# A minibinder against a hemerythrin-like protein

The target was a hemerythrin-like domain-containing protein from Flavobacteriaceae. Its site was a mostly helical surface on which aromatic and aliphatic side chains lay among charged ones. All structures and binding effects described here were inferred by computation, and none was measured.

Target sequence: MSDFRHRPKDNYSHEATWEQLYVLTGHWQSDILFYQEDLKFLHHLIDKYFLYLTKKENIDVILEIEVNLLDVEKQCNTLLDRINKHLQHLSELVDDPFTYVSDKFRDEHEQLEDDLAQFLKDFRQNRKEVFAITEHMIGGEELIKQLNVLHNKNN

Starting binder, 93 residues: SENEERLKSLMKELKEAIKRYANGEDEDENAEKTISILKQIFDLLKKNPDLAERSKAYKRKAIMIGIYLQMALEARKEGKPIPPYSFFFGPNQ

Folding the sequences together gives this model.
């Protein structure tokens, strides 16, 4: 239910100081870095269970999930690059408010916020789909067998 | 039923064992305990199809705990950090 665009109309990006936008964008940077780590675990989960996910009845769903995961990963990496550049420009604006055209830069900030909101929606849907198919495909007996091999002292 | 109460008890023990494992407490012991409890849960559900149908959420949770442990054991063998507990089970309240 919560996303970045569900609030009433808000001129925050056009009324905030450059320092306030810098702090907010710094929080976005921290968030994106956490999602990059989460994406690594999603990739690992799919790679590990590929044999179980490629059964004939699941092939189309698996292909769609993989395409969406790659798209979400591209969004994440692109957002990190854009956030880093935006932070650099904000630090310059804090020192010299006339370094960049104010309204255009503030519009770019709002677009970044919208794209971040879309990324989060896509990430959450992709994670839900990966978890659902993983739980469906692996059986308890096979999981126990694999756990015993990994932990077995007799190896 | 008696089997339903046993399943609830096993799930409680499972969650405690994996939390201790994830916190680094007696890792070998708690990994073994987690595997043993998972085996008991899956055996119970296999023998009781009506219970399994009513307890899909418990079965899904047990499978995800097993997957977490598998990834953690692999990470330990490779000298890598174990996966974040919160990624699998959400932020703790």
């Amino acid at each position: 239910m919560s996303d970045f665009r569900h609030r009433p109309k808000d001129n925050y990006s056009h009324e905030a100081t450059w320092e306030q936008l810098y702090v907010l964008t710094g929080h976005w940077q921290s968030d994106i870095l956490f999602y990059q780590e989460d994406l690594k675990f999603l990739h690992h989960l799919i790679d590990k269970y590929f044999l179980y996910l490629t059964k004939k009845e699941n092939i189309d769903v698996i292909l769609e999930i993989e395409v969406n995961l790659l798209d979400v990963e591209k969004q994440c990496n692109t957002l990190l690059d854009r956030i880093n550049k935006h932070l650099q420009h904000l630090s310059e604006l804090v020192d010299d408010p006339f370094t960049y055209v104010s309204d255009k830069f503030r519009d770019e900030h709002e677009q970044l916020e919208d794209d971040l909101a879309q990324f989060l929606k896509d990430f959450r849907q992709n994670r839900k789909e990966v978890f659902a198919i993983t739980e469906h495909m692996i059986g308890g007996e096979e999981l126990i067998k694999q756990l015993n091999v990994l932990h077995n002292k007799n190896n | 039923s008696e089997n339903e109460e046993r399943l609830k008890s096993l799930m409680k023990e499972l969650k405690e064992a994996i939390k201790r494992y994830a916190n680094g407490e007696d890792e070998d012991e708690n990994a073994e305990k987690t595997i043993s409890i998972l085996k008991q849960i899956f055996d119970l559900l296999k023998k009781n199809p009506d219970l399994a149908e009513r307890s899909k959420a418990y079965k899904r949770k047990a499978i995800m705990i097993g997957i977490y442990l598998q990834m953690a054991l692999e990470a330990r063998k490779e000298g890598k950090p174990i996966p974040p507990y919160s990624f699998f089970f959400g932020p703790n309240q």

At the start, binder helix 2 lay against target G140, I144, L147 and H151. Helix 4 reached target Y49, F131, E135 and L150, while a loop and helix 5 covered target F41. Each trial made replacements in the template, meaning the best design up to that point.

## The periphery and the I144 patch

In trial 1, D50E was a probable wash for binding. Neither aspartate nor the longer glutamate made a lasting target contact from this position in helix 3, and the charge was conserved. The replacement was not kept.

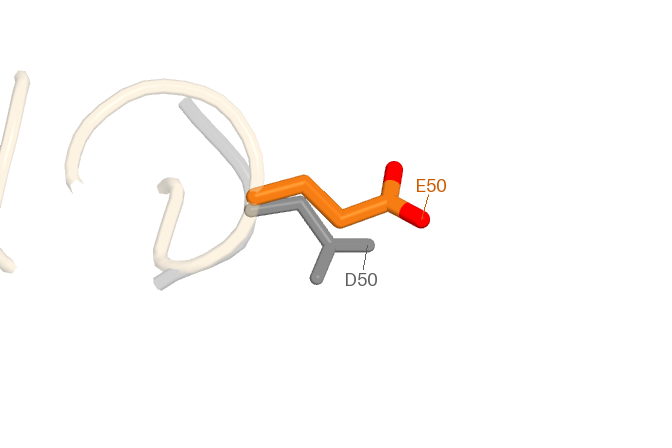
D50E is shown with the old side chain gray and the new one orange; target residues, blue in the close-ups, are too distant to appear here. Throughout, dashed lines are the polar contacts of just the one model drawn; the text goes by what most predictions agree on, which may be fewer bonds.

With L38A+F42M+L69E in trial 2, affinity was predicted to fall sharply. In the template, L38 and F42 of helix 2 rested against target I144, F42 also covered target G140, and L69 of helix 4 met target L147. The variant could not be placed reliably and was dropped. Smaller side chains and a charge facing leucine may together have spoiled this nonpolar patch.

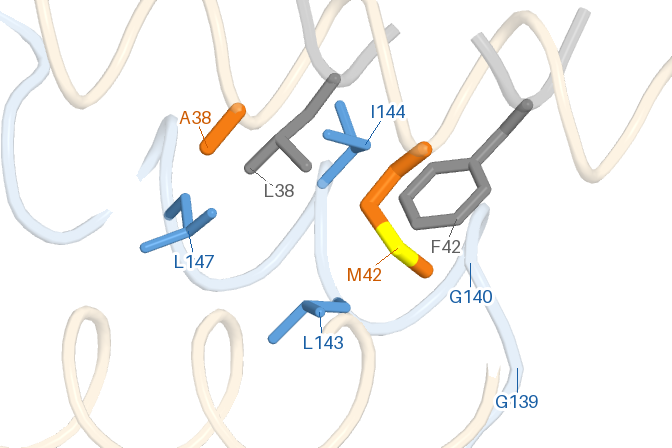
L38A+F42M is overlaid on the earlier pose, beside target G139, G140, L143, I144 and L147.

## Along helix 4

Introducing K77M in trial 3 was predicted to leave binding about the same. Lysine had touched target L150 and hydrogen-bonded to its backbone, whereas methionine lay against target K153 and N154. Binder K39 also lost contact with target I144. Gains and losses plausibly cancelled, and the template stood.

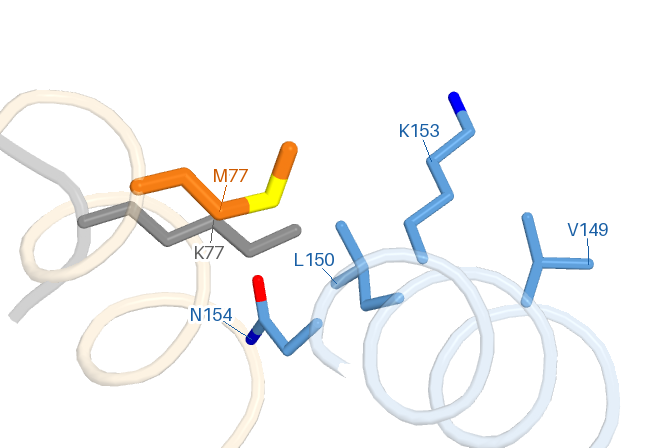
K77M is shown with target V149, L150, K153 and N154.

Trial 4, I63L, probably made little difference to binding. Isoleucine had only grazed target E135, I138 and L143, while its isomer settled against E135. Binder I67 gained target L143, but binder K39 lost target I144. This apparently even exchange was not adopted.

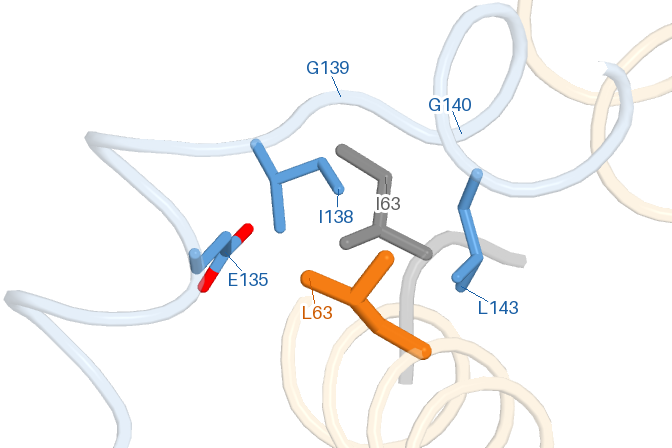
I63L is shown with target E135, I138, G139, G140 and L143.

With R60E+I63L+Q70M in trial 5, affinity was predicted to increase, and the variant became the template. Binder Q70 had touched target K48 and L150 and hydrogen-bonded to Y49 and Q146. Methionine instead nestled among target Y49, L143, Q146, L147 and L150, and binder E74 took up a hydrogen bond to target Y49. Binder L63 again met target E135, while E60 brought a like charge near that glutamate, where arginine had rested. A flexible nonpolar chain among leucines seemed the likeliest source of the gain, although Q70M was not tested alone.

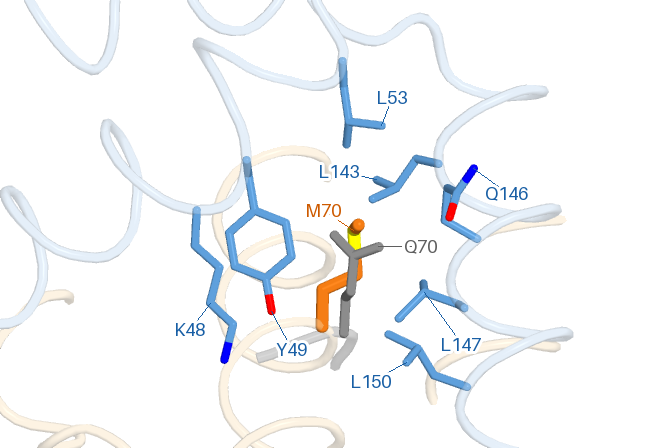
Q70M is shown with target K48, Y49, L53, L143, Q146, L147 and L150.

## The flanks near I144, F41 and H151

Introducing F42W+E60K+M71I in trial 6 was expected to lower binding. Binder W42 kept target G140 and I144 but lost L143, and K60 only brushed target E135 despite its complementary charge. In helix 4, I71 added target L45 to methionine's partners, F41 and Y49. A poorer fit of the larger ring was one possible cause, and the set was discarded.

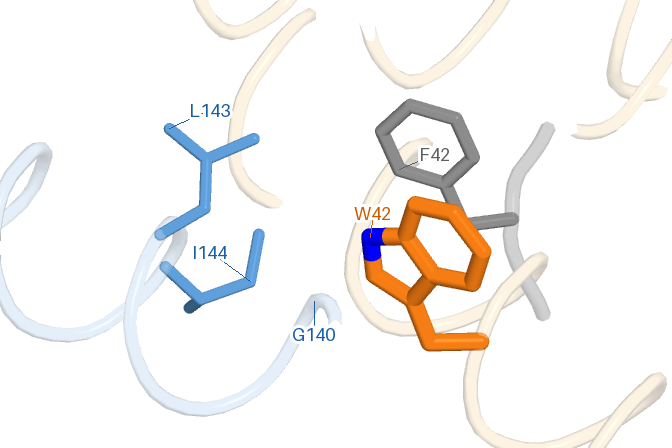
F42W is shown with target G140, L143 and I144.

In trial 7, F42L+M71F+F87R was probably neutral for binding and was not retained. Binder L42 also lost target L143, so that loss alone hardly explained the previous trial. Binder F71 kept target F41 and exchanged Y49 for H44. In helix 5, R87 formed a salt bridge with target D38, replacing phenylalanine's contacts with target D38 and F41 and a backbone hydrogen bond to target R127.

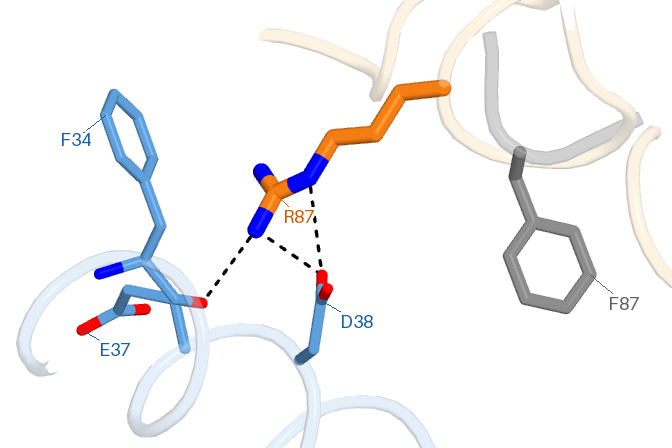
F87R is shown near target F34, E37 and D38, with the old binder overlaid on the new pose.

With A31R in trial 8, predicted affinity decreased, and the template stood. Alanine in helix 2 had scarcely reached target H151, and arginine hydrogen-bonded to it. However, binder I35 and L73 both lost that histidine, and binder E74 lost its bond to target Y49. In this setting, the new bond apparently did not repay the disturbance.

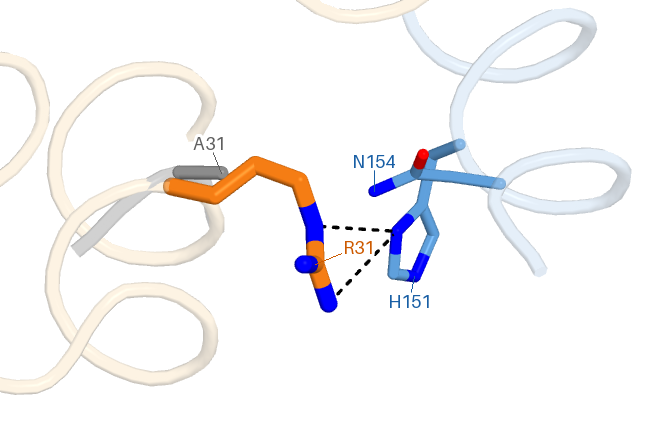
A31R is shown with target H151 and N154.

Introducing E32R+M71L+F88W in trial 9 lowered modelled binding, and none was kept. Binder position 32 in helix 2 touched target H151 with either charge. Binder L71 held target F41 but lost Y49, and W88 in helix 5 found no stable partner where phenylalanine had met target F41. Thinner coverage of these aromatic rings may have been responsible.

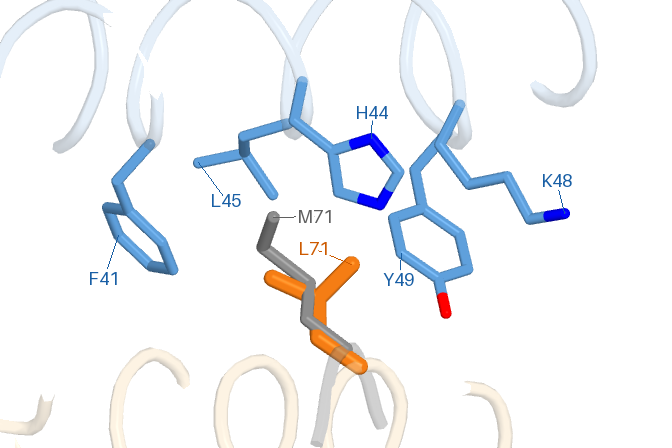
M71L is shown with target F41, H44, L45, K48 and Y49.

Trial 10, A31R+K77M+P83I, was a probable improvement in binding and became the template. Binder R31 now lay against target H151 as well as hydrogen-bonding to it. Binder M77 met target K153 and N154, where lysine had only skimmed N154, and loop residue I83 kept proline's contact with target F41. Elsewhere, binder K59 gained a salt bridge to target E135, binder I67 and M70 reached target L53, and binder L73 lost target H151.

Alone, A31R had been unfavorable, and K77M had been neutral on the starting design. The benefit therefore seemed to come from P83I or from the combination.

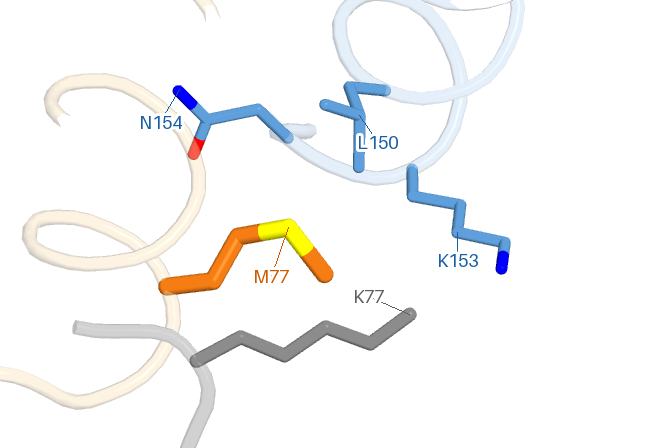
K77M is shown with target L150, K153 and N154.

## The Y49 surface and its edges

With K39E+M70K+M77A in trial 11, affinity was expected to drop steeply, and the template stood. Binder K39 in helix 2 had touched target I144, M70 had occupied the leucine-rich surface beside target Y49, and M77 had met target K153 and N154. No dependable binding geometry emerged for the variant. The cost of burying lysine at position 70 was a reasonable but unisolated explanation.

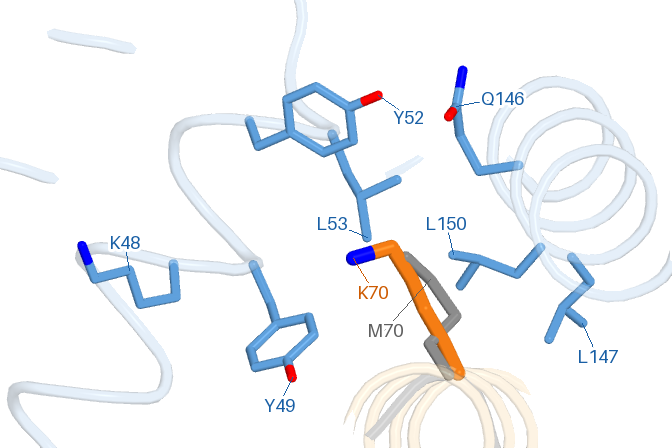
M70K is overlaid on the earlier pose, among target K48, Y49, Y52, L53, Q146, L147 and L150.

Introducing R31P+L63R+R76K in trial 12 was predicted to weaken binding greatly, and the set was rejected. Binder P31 touched target H151 without arginine's hydrogen bond. Binder R63 traded leucine's contact with target T134 for hydrogen bonds to the target backbone at T134 and I138, while position 76 in helix 4 remained barely within reach of target N154. Binder K56 and K59 lost target E135, although binder E60 gained it and binder E32 and L73 made new interactions with target H151. Proline may have strained helix 2, and the lost K59 salt bridge may have added to the cost.

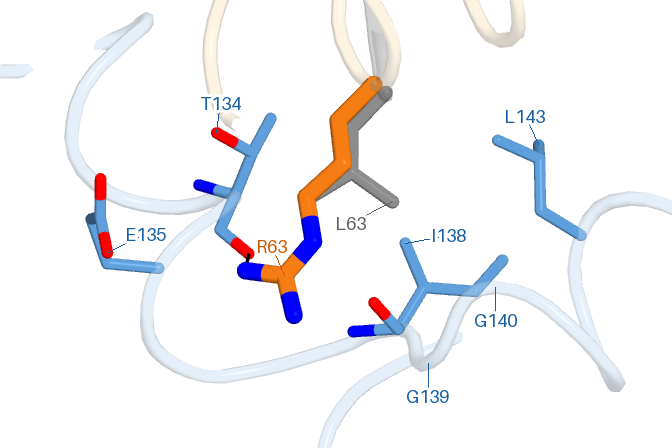
L63R is shown with target T134, E135, I138, G139, G140 and L143.

In trial 13, K56Y+M71V+F87R was probably a severe impairment to binding and was not kept. Binder Y56 in helix 4 still met target E135, and V71 still met target F41 and Y49. Binder R87 gave up target F34 and F41 for a salt bridge to target E37. Binder E74 gained a bridge to target K48, but binder K59 lost its bridge to target E135, and binder I67 left target Y49 and L53. Since F87R had been tolerated in trial 7, these indirect losses may have mattered more.

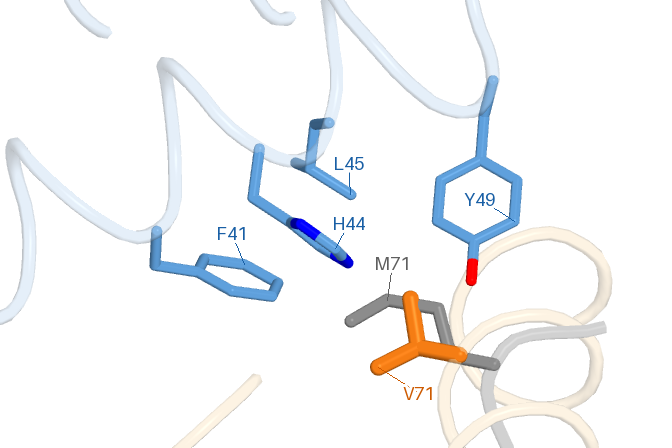
M71V is shown with target F41, H44, L45 and Y49.

## Helices 2 and 4 around L147

With I35F in trial 14, predicted affinity increased, and the replacement entered the template. Isoleucine in helix 2 had touched target L147, whereas phenylalanine spanned target I144, L147, N148 and H151. Binder E32 gained a hydrogen bond to that histidine as R31 ceased to lie against it, and binder E60 met target E135. This replacement was tested alone, and its broad ring plausibly helped by covering successive turns of the target helix.

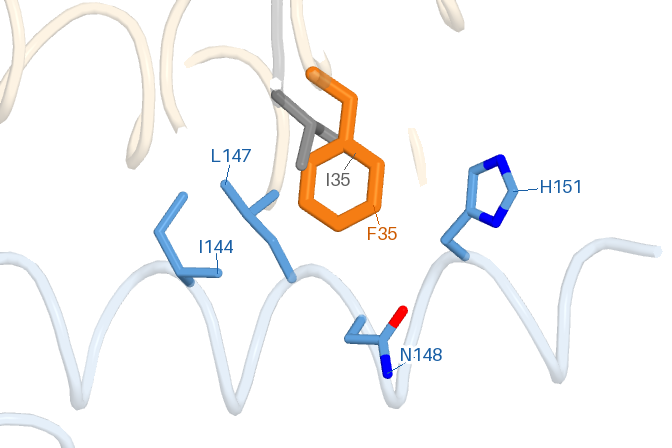
I35F is shown with target I144, L147, N148 and H151.

Introducing I67L+M70K+M77E in trial 15 greatly lowered computed binding, so the template stood. Binder I67 had sat against target Y49, F50 and L53, but leucine made only glancing contacts. Binder K70 met target Q146 and L150, abandoning Y49, L53, L143 and L147. Binder E77 lost target N154 and formed a salt bridge with target K153, which apparently could not offset the loosened nonpolar center.

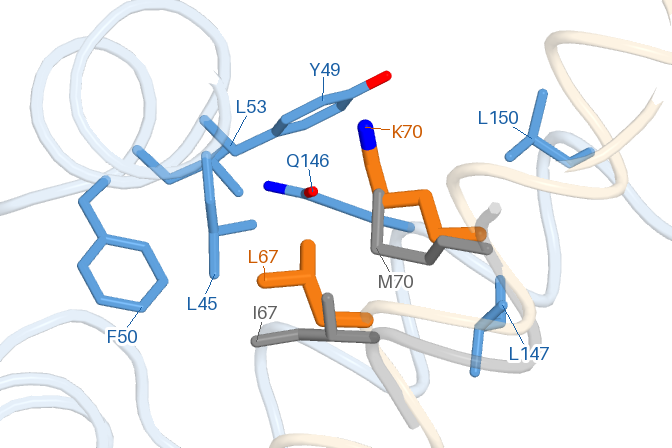
I67L+M70K is shown with target L45, Y49, F50, L53, Q146, L147 and L150.

Trial 16, L38Y+K39Y+E74I, was probably a major setback for binding and was discarded. Binder L38 had lightly touched target I144 and L147, and K39 had rested on target I144. Binder E74 had hydrogen-bonded to target Y49 while lying against it and L150. The variant's placement was too uncertain to show a cause, though tyrosines could have crowded helix 2 and isoleucine could not supply that hydrogen bond.

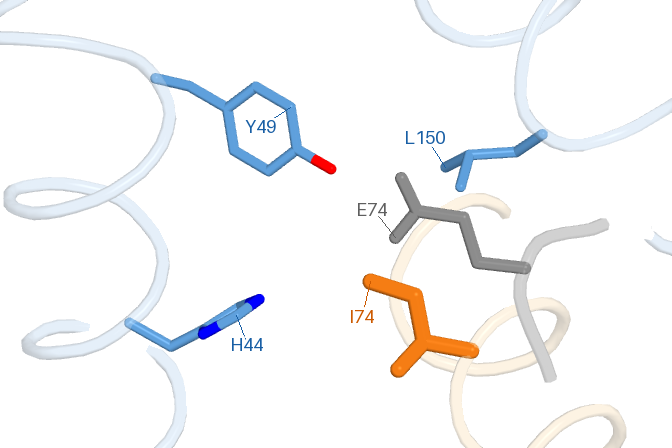
E74I is shown with target H44, Y49 and L150.

With K39G in trial 17, affinity was expected to stay put. Glycine retained only a trace of lysine's contact with target I144, and binder F35 lost that residue too. These contacts seemed dispensable, and the template was unchanged.

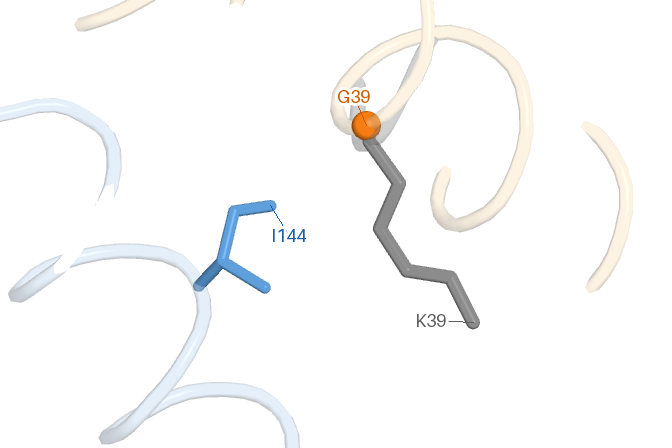
K39G is shown with target I144.

## The whole interface

The best design came from trial 14. It carried A31R+I35F+R60E+I63L+Q70M+K77M+P83I and was predicted to bind far better than the start, with a confidently modelled interface.

Final sequence: SENEERLKSLMKELKEAIKRYANGEDEDENREKTFSILKQIFDLLKKNPDLAERSKAYKEKALMIGIYLMMALEARMEGKPIIPYSFFFGPNQ

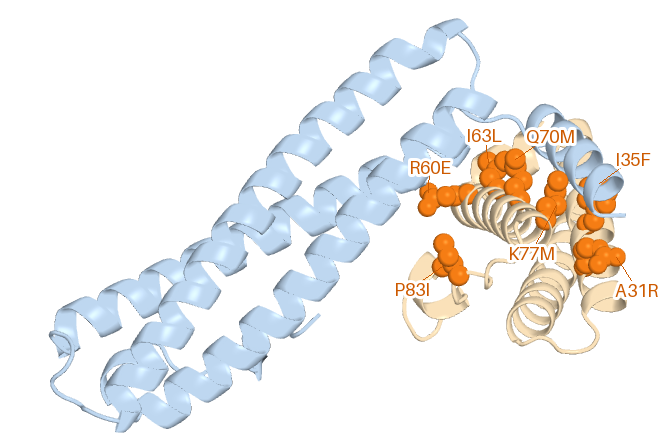
The final complex is shown with the target pale blue, the binder pale orange and the side chains that differ from the start as orange spheres.

The predictions favored a nonpolar center, with binder I67 and a flexible M70 against target Y49 and the neighboring leucines. They also favored an aromatic ring at binder position 35, spanning target I144 to H151, the only gain traced to a single replacement. In the best design, binder F42 and L69 covered target I144 and L147, while hydrophobic residues at binder positions 71, 83, 87 and 88 surrounded target F41. Polar support ran from binder E74, K59 and E32 to target Y49, E135 and H151, respectively.

Binder positions 39, 50, 63 and 77 tolerated the single replacements tried, and the value of arginine at 31 appeared to depend on its company. The predictions disfavored combinations that put charge at 63, 69 or 70, placed proline in helix 2, or changed the size of L38 markedly. New salt bridges generally did not compensate for lost nonpolar contact.